User: Which surface of ApaG, a protein from Plesiomonas, does this nanobody cover?
Target: MQEPTEQARVAVSVEVQPAYVEAQSAPELARFVFTYTVTLHNQSALTLQLRRRYWLLTDANGQQTDIEGEGVVGEQPVLAPGSCYRYTSGTVLPTPVGTLQGHYLMSTPDGHTYQVPIPVFRLAIPHLIQ
Starting nanobody: QVQLQESGGGLVQPGGSLRLSCAASGSIFSILSMGWYRQAPGKQRELVAAILSSGTTGYADSVKGRFTISRDNAKNTVYLQMNSLKPEDTAVYYCTALRADDLGLYWGQGTQVTVSS

Folding the sequences together gives this model.
């Protein structure tokens, strides 16, 4: 590697489908709950284990919250070459719109690590016009 | 699984104060929000205060300016400071936690608050 301060990149695609959860939200108390369903597709020739998640949540007022932890939904899944892994989790905003972005840290059995970016996506209630 | 343990309820005169506590244990690292619901006799339970994982707080109109929710992250405990209590605040108060992994709303067993002379 000729870039010692950056983690290596690997061919893993990340697709995210967000949804608003009206039943668990309380707009009058500034609580807007969303799900996001993530599909990871390991398009590399490597066996990769998802070790950690790093999320940046930004609300409509520009307030940012860093969210990090081990694994996802209580698991550290191992993705064989060509395999997919799908999970759903939740997040909360104090505003009816915001964004999420971040990355996963994944590793091979021999201990090399790879950063897998999560492209920014919008969280919004369904009727956010005007 | 999240376990919630409330404390601090009791009998108080109108105008008095109480501080409720709720300690969370178990699978607490994915909690999105903690809050307090209350249920008076013959009424539907209502969410009166919530604190988000970001630290943002929200209150029902009926308690704004009188109640304050706060969190001590080192103890995994939320507090509800209730000032200027009125007879209308008489209810069972339930601590709740909303968990990201299953979007489950978890409940404590409740603590009685009675405001009467």
């Amino acid at each position: 590697m000729q870039e010692p301060t950056e983690q290596a990149r690997v061919a893993v695609s990340v697709e995210v489908q967000p949804a608003y959860v009206e039943a668990q939200s309380a707009p009058e108390l500034a609580r807007f709950v969303f799900t996001y369903t993530v599909t990871l597709h390991n398009q590399s020739a490597l066996t990769l284990q998802l070790r950690r998640r790093y999320w940046l949540l930004t609300d409509a007022n520009g307030q940012q919250t860093d969210i990090e932890g081990e694994g996802v939904v209580g698991e550290q899944p191992v993705l064989a070459p060509g395999s997919c892994y799908r999970y759903t989790s939740g997040t909360v905003l104090p505003t009816p719109v915001g964004t999420l972005q971040g990355h996963y840290l994944m590793s091979t059995p021999d201990g090399h690590t790879y950063q897998v970016p999560i492209p920014v996506f919008r969280l919004a209630i369904p009727h956010l016009i005007q | 699984q999240v376990q919630l343990q409330e404390s601090g309820g009791g009998l108080v005169q109108p105008g008095g104060s109480l501080r409720l506590s709720c300690a969370a244990s178990g699978s607490i690292f994915s909690i999105l929000s903690m809050g307090w619901y209350r249920q008076a006799p013959g009424k539907q339970r209502e969410l009166v205060a919530a604190i988000l994982s970001s630290g943002t707080t929200g209150y029902a109109d009926s308690v704004k300016g009188r109640f304050t929710i706060s969190r001590d992250n080192a103890k995994n405990t939320v507090y509800l400071q209730m000032n200027s209590l009125k007879p209308e605040d008489t209810a069972v108060y339930y601590c709740t936690a909303l968990r990201a992994d299953d979007l489950g709303l978890y409940w404590g067993q409740g603590t009685q608050v009675t405001v009467s002379s």

Model: It covers a stretch of ApaG strands, including V33, T35 and G90 to V92, along with helical Q24 and loop residues L29, R31 and P94. All three binder CDRs and a little framework take part. Numbering runs sequentially along each chain, without an antibody scheme. Every structure and binding effect here is computed, not measured.

User: Would one expect the mutant with G58V and Y59I to bind less well than the starting design?

Model: Yes, much weaker binding is expected. In the binder's CDR2, G58 grazes target L29, and Y59 grazes E28 and L29. The mutant cannot be placed reliably on the target. Valine may crowd a spot that glycine fits, or the aromatic ring may be missed; the pair cannot be separated here.

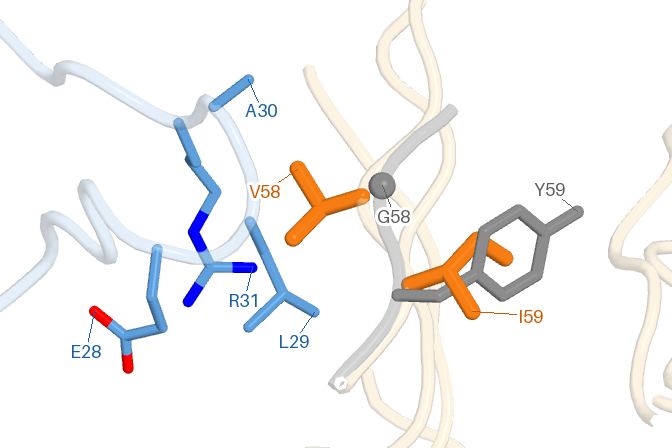
G58V and Y59I laid onto the earlier pose near target E28, L29, A30 and R31, with old side chains gray, new ones orange and target residues blue. Dashes in these pictures mark polar contacts in a single prediction; a bond that most other predictions lack is treated as absent in the text.

User: Does S33R weaken or strengthen the binder's grip?

Model: It weakens the predicted grip sharply. Binder S33, in CDR1, hydrogen-bonds to target R31, whereas the mutant has no dependable pose. Arginine probably brings too much bulk and sets one positive charge against another.

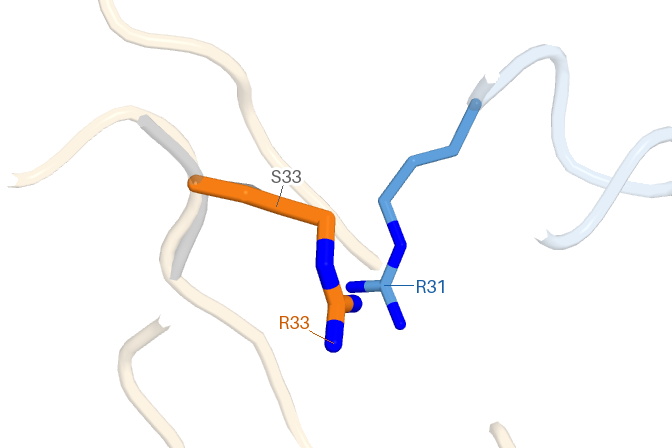
S33R laid onto the earlier pose beside target R31.

User: How does G58T alter the interaction?

Model: The modelled interaction is greatly diminished. The light touch of binder G58 on target L29 gives way to an uncertain placement. With Y59 intact, changing the glycine alone is enough, perhaps because a branched side chain lacks room or the backbone needs glycine's flexibility.

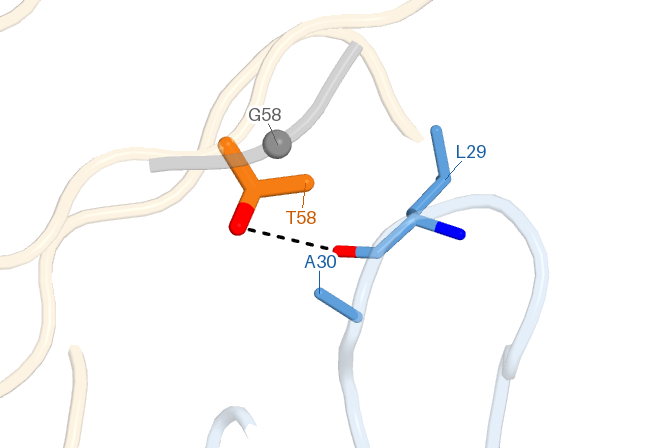
G58T with target L29 and A30.

User: Does S54T raise, lower or preserve binding?

Model: It raises predicted binding, and this mutant becomes the working design. In CDR2, serine only brushes target T65, while threonine also reaches L57, V92 and P94. These contacts are all light, but the added methyl plausibly fills a little of that hydrophobic patch while the hydroxyl is retained.

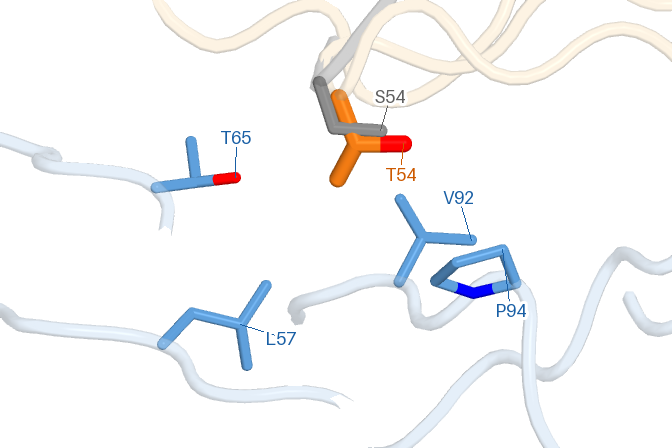
S54T among target L57, T65, V92 and P94.

User: Would T54V with A100S be expected to bind less well than the working design?

Model: Yes, weaker binding is expected. Binder V54 rests more firmly on target T65 but loses threonine's touches on L57, V92 and P94. In CDR3, S100 keeps alanine's packing and backbone-to-backbone hydrogen bond with target G90. The altered contacts point toward position 54, though neither substitution is isolated.

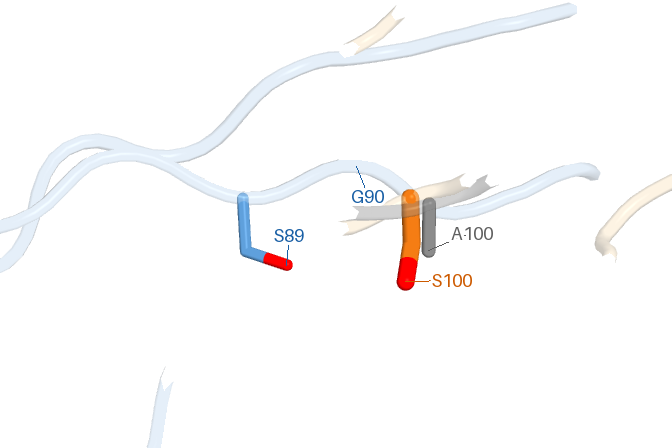
A100S beside target S89 and G90.

User: Is the grip weaker or stronger with D101E?

Model: Weaker, by prediction. Binder D101, in CDR3, lies lightly against target V73, G74, T88 and S89. Glutamate keeps the charge and most of those contacts but loses G74. The longer side chain may fit less neatly, although such faint contacts explain little.

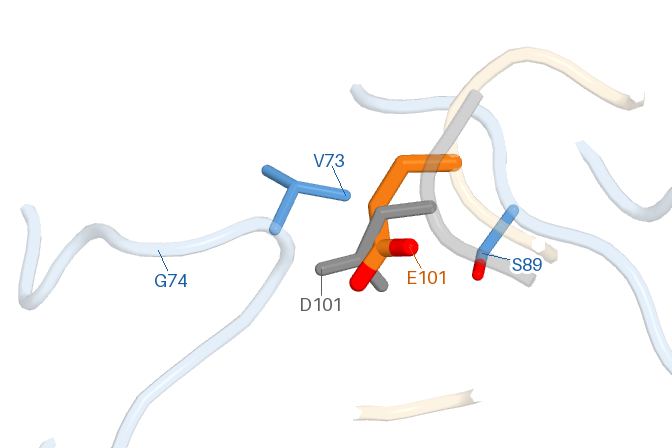
D101E near target V73, G74 and S89.

User: What does L103W do to the interaction?

Model: It greatly diminishes the computed interaction. Binder L103, in CDR3, nestles against target V21 and T35 while its backbone hydrogen-bonds to Q24. With tryptophan, no trustworthy pose emerges, suggesting that the indole is too large for this space.

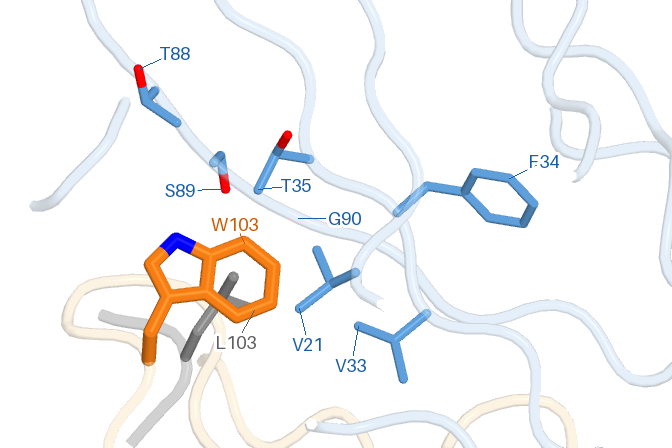
L103W with target V21, V33, T35 and the T88 to G90 stretch.

User: Is binding raised, lowered or preserved by L32Q?

Model: Predicted binding is lowered a great deal. Binder L32, in CDR1, lies across target G90, T91 and V92, and the glutamine mutant finds no convincing placement. A polar amide is probably a poor replacement for leucine's hydrophobic cover of this strand.

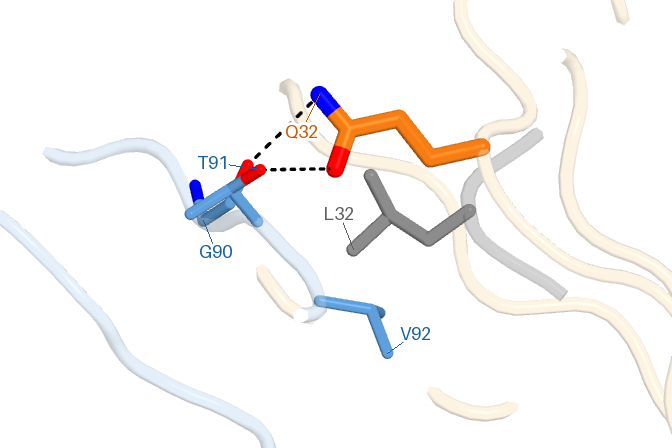
L32Q against target G90, T91 and V92.

User: Should one anticipate weaker binding from G58D?

Model: Yes, far weaker binding is anticipated. Again, glycine's slight contact with target L29 is replaced by an unreliable pose. Aspartate could be repelled by target E28, but neutral threonine also fares badly, so limited room or backbone strain is the more general inference.

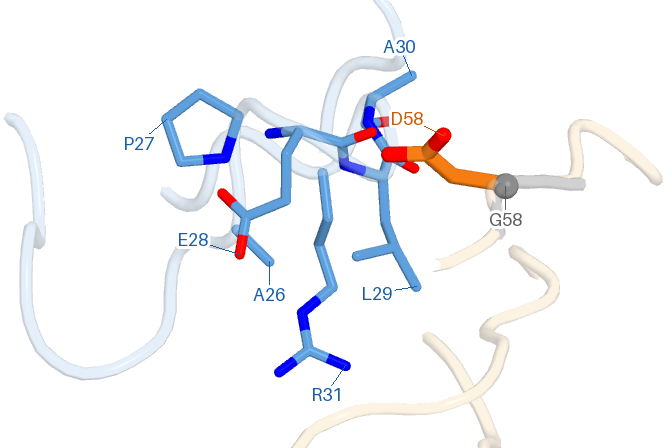
G58D laid onto the earlier pose beside the target loop from A26 to R31.

User: Does L32F loosen or tighten the grip?

Model: It loosens the modelled grip severely. Leucine's seat on target G90 to V92 has no reliable counterpart in the mutant. Since phenylalanine is hydrophobic too, this result and glutamine's together suggest that the site needs leucine's size and shape as well as its nonpolar character.

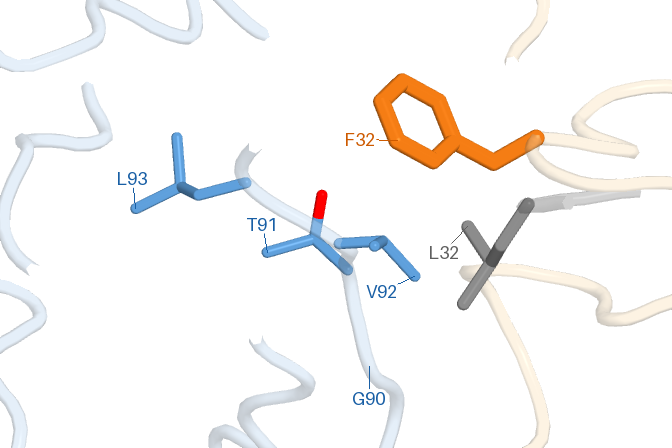
L32F with target G90, T91, V92 and L93.

User: How do L98V and D101Y together change the interaction?

Model: The predicted interaction is diminished. In CDR3, L98 presses against target Q24 and V33, while the shorter valine merely skims Q24 and R31. Binder Y101 exchanges aspartate's light contacts for packing against target V73 and a hydrogen bond to the G74 backbone. Lost packing at 98 may outweigh those additions, but either substitution could be responsible.

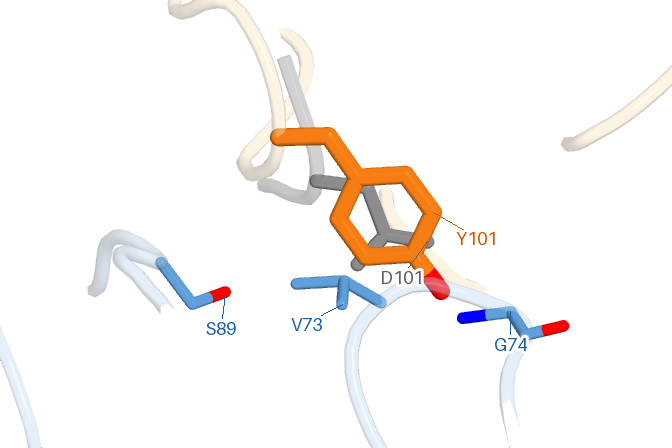
D101Y near target V73, G74 and S89.

User: Do A50I and T54S raise, lower or preserve binding?

Model: They lower computed binding. In CDR2, I50 makes fuller contact with target L29 and R31 than alanine does, while S54 retreats to touching only T65. Serine is already known to rank below threonine here, so the reversal may account for the decline, leaving isoleucine's own effect unclear.

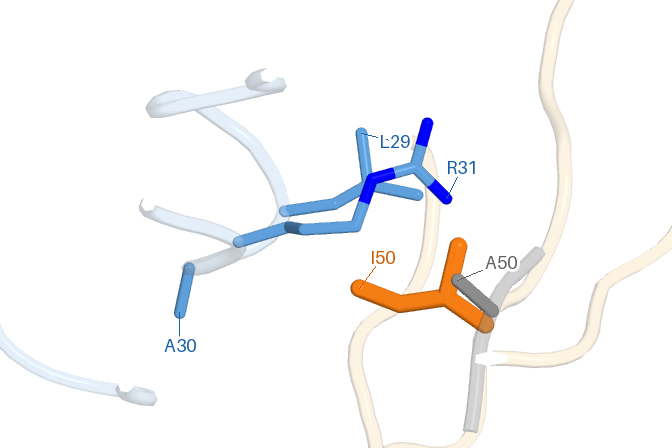
A50I beside target L29, A30 and R31.

User: Would one expect L32S with L52F to bind less well?

Model: Yes, much poorer binding is expected. Binder L32 covers target G90 to V92, and L52, in CDR2, sits against R31, V92 and P94. With both replaced, the pose is uncertain. Serine may leave a gap and phenylalanine may crowd its neighbors; given the sensitivity of position 32, L52F cannot be judged separately.

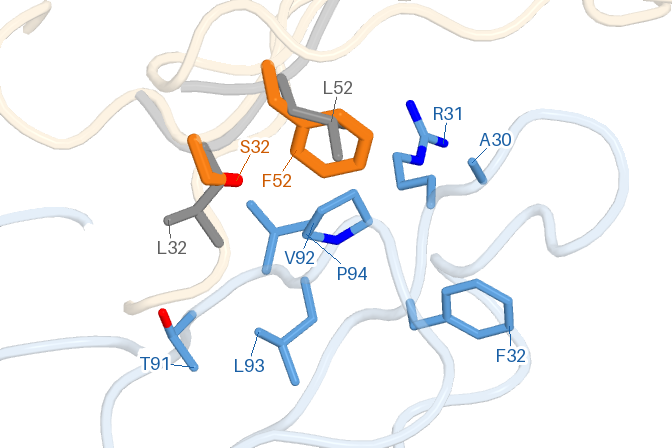
L52F and L32S laid onto the earlier pose near target R31, T91, V92 and P94.

User: Does L105E weaken or strengthen the grip?

Model: It strengthens the predicted grip, so E105 joins T54 in the working design. Leucine at this CDR3 position only grazes target Q24, whereas glutamate forms a salt bridge with R31. The gain plausibly comes from swapping an underused hydrophobic group for a complementary charge.

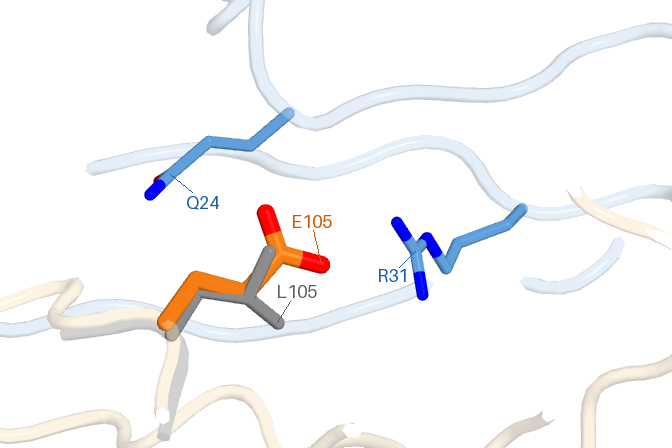
L105E with target Q24 and R31.

User: What effect does S53D have on the interaction?

Model: The modelled interaction is greatly diminished. Serine and aspartate at this CDR2 position both just brush target V92, so the contacts do not explain the drop. A charge beside a hydrophobic side chain may be costly.

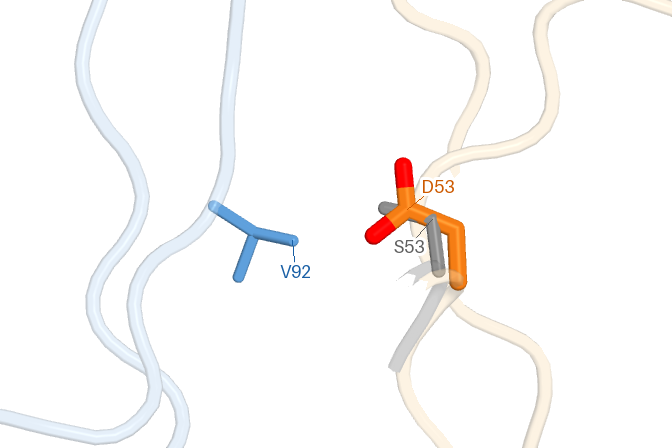
S53D beside target V92.

User: Does Y59F raise, lower or preserve binding?

Model: It roughly preserves predicted binding, and the working design keeps Y59. Either ring lightly touches target E28 and L29, suggesting that the hydroxyl contributes little.

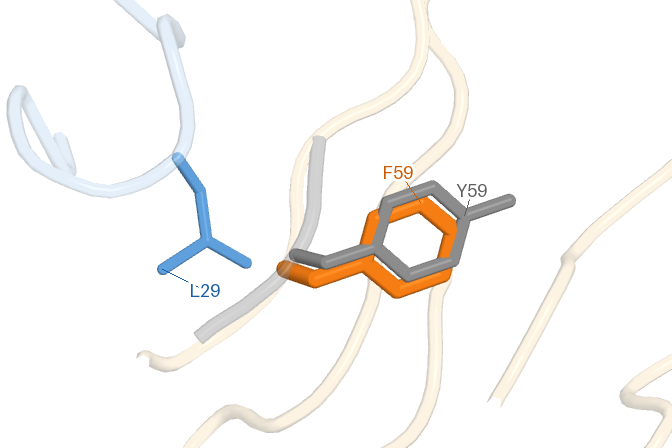
Y59F near target L29.

User: Would T56S with L98I be expected to bind less well than the working design?

Model: No, better binding is expected, and both are carried forward. In CDR2, S56 rests on target P94 just as threonine does. Binder I98 keeps leucine's packing against target Q24 but not V33, and the salt bridge from binder E105 to target R31 disappears. These contacts do not explain the gain, and neither substitution can be credited alone.

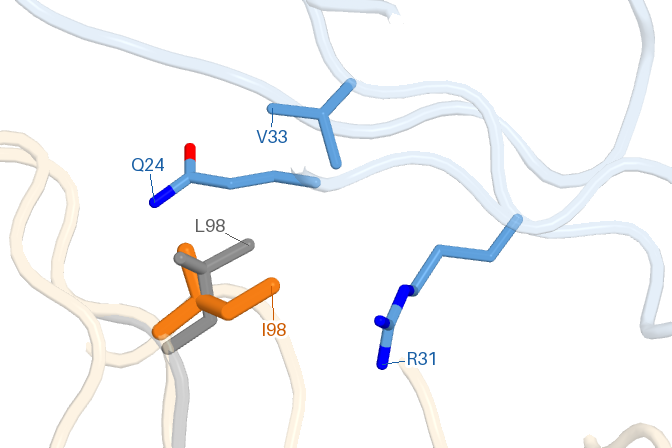
L98I with target Q24, R31 and V33.

User: Which design comes out best overall?

Model: The one carrying S54T, T56S, L98I and L105E. It is predicted to bind far better than the start, with a confidently modelled interface.
Final nanobody: QVQLQESGGGLVQPGGSLRLSCAASGSIFSILSMGWYRQAPGKQRELVAAILSTGSTGYADSVKGRFTISRDNAKNTVYLQMNSLKPEDTAVYYCTAIRADDLGEYWGQGTQVTVSS

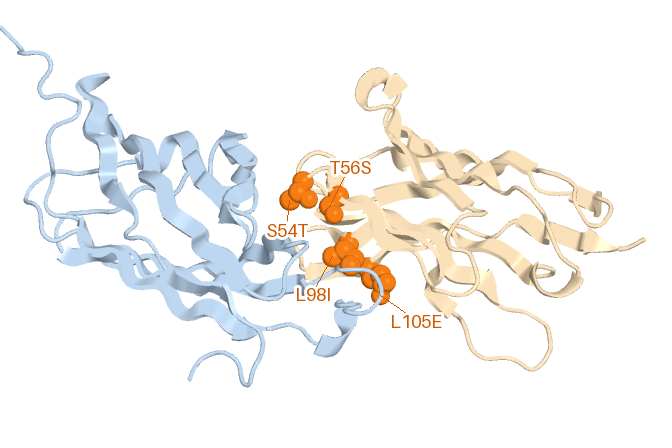
The whole final complex, with the target pale blue, the binder pale orange and side chains that differ from the start as orange spheres.

User: What does this target want from a binder?

Model: The predictions favor closely fitted hydrophobic side chains supported by hydrogen bonds. Binder L32 covers target G90 to V92, L52 meets R31, V92 and P94, and framework L47 rests on L29. A small polar S33 hydrogen-bonds to target R31, and S56 lies against P94. In CDR3, A100 pairs with the backbone of target G90, I98 contacts Q24, D101 settles against V73, and L103 packs against T35 while its backbone bonds to Q24.

At the edges, they favor threonine at binder position 54 and glutamate at 105, although the latter's salt bridge is absent from the final model. Position 59 accepts tyrosine or phenylalanine.

They disfavor replacing binder G58 or L32, placing arginine at 33 or tryptophan at 103, adding a negative charge at 53, and lengthening D101 to glutamate. Light contact is no guarantee that a position is free to change: G58 and S53 hardly meet the target, yet substitutions at either carry large predicted losses.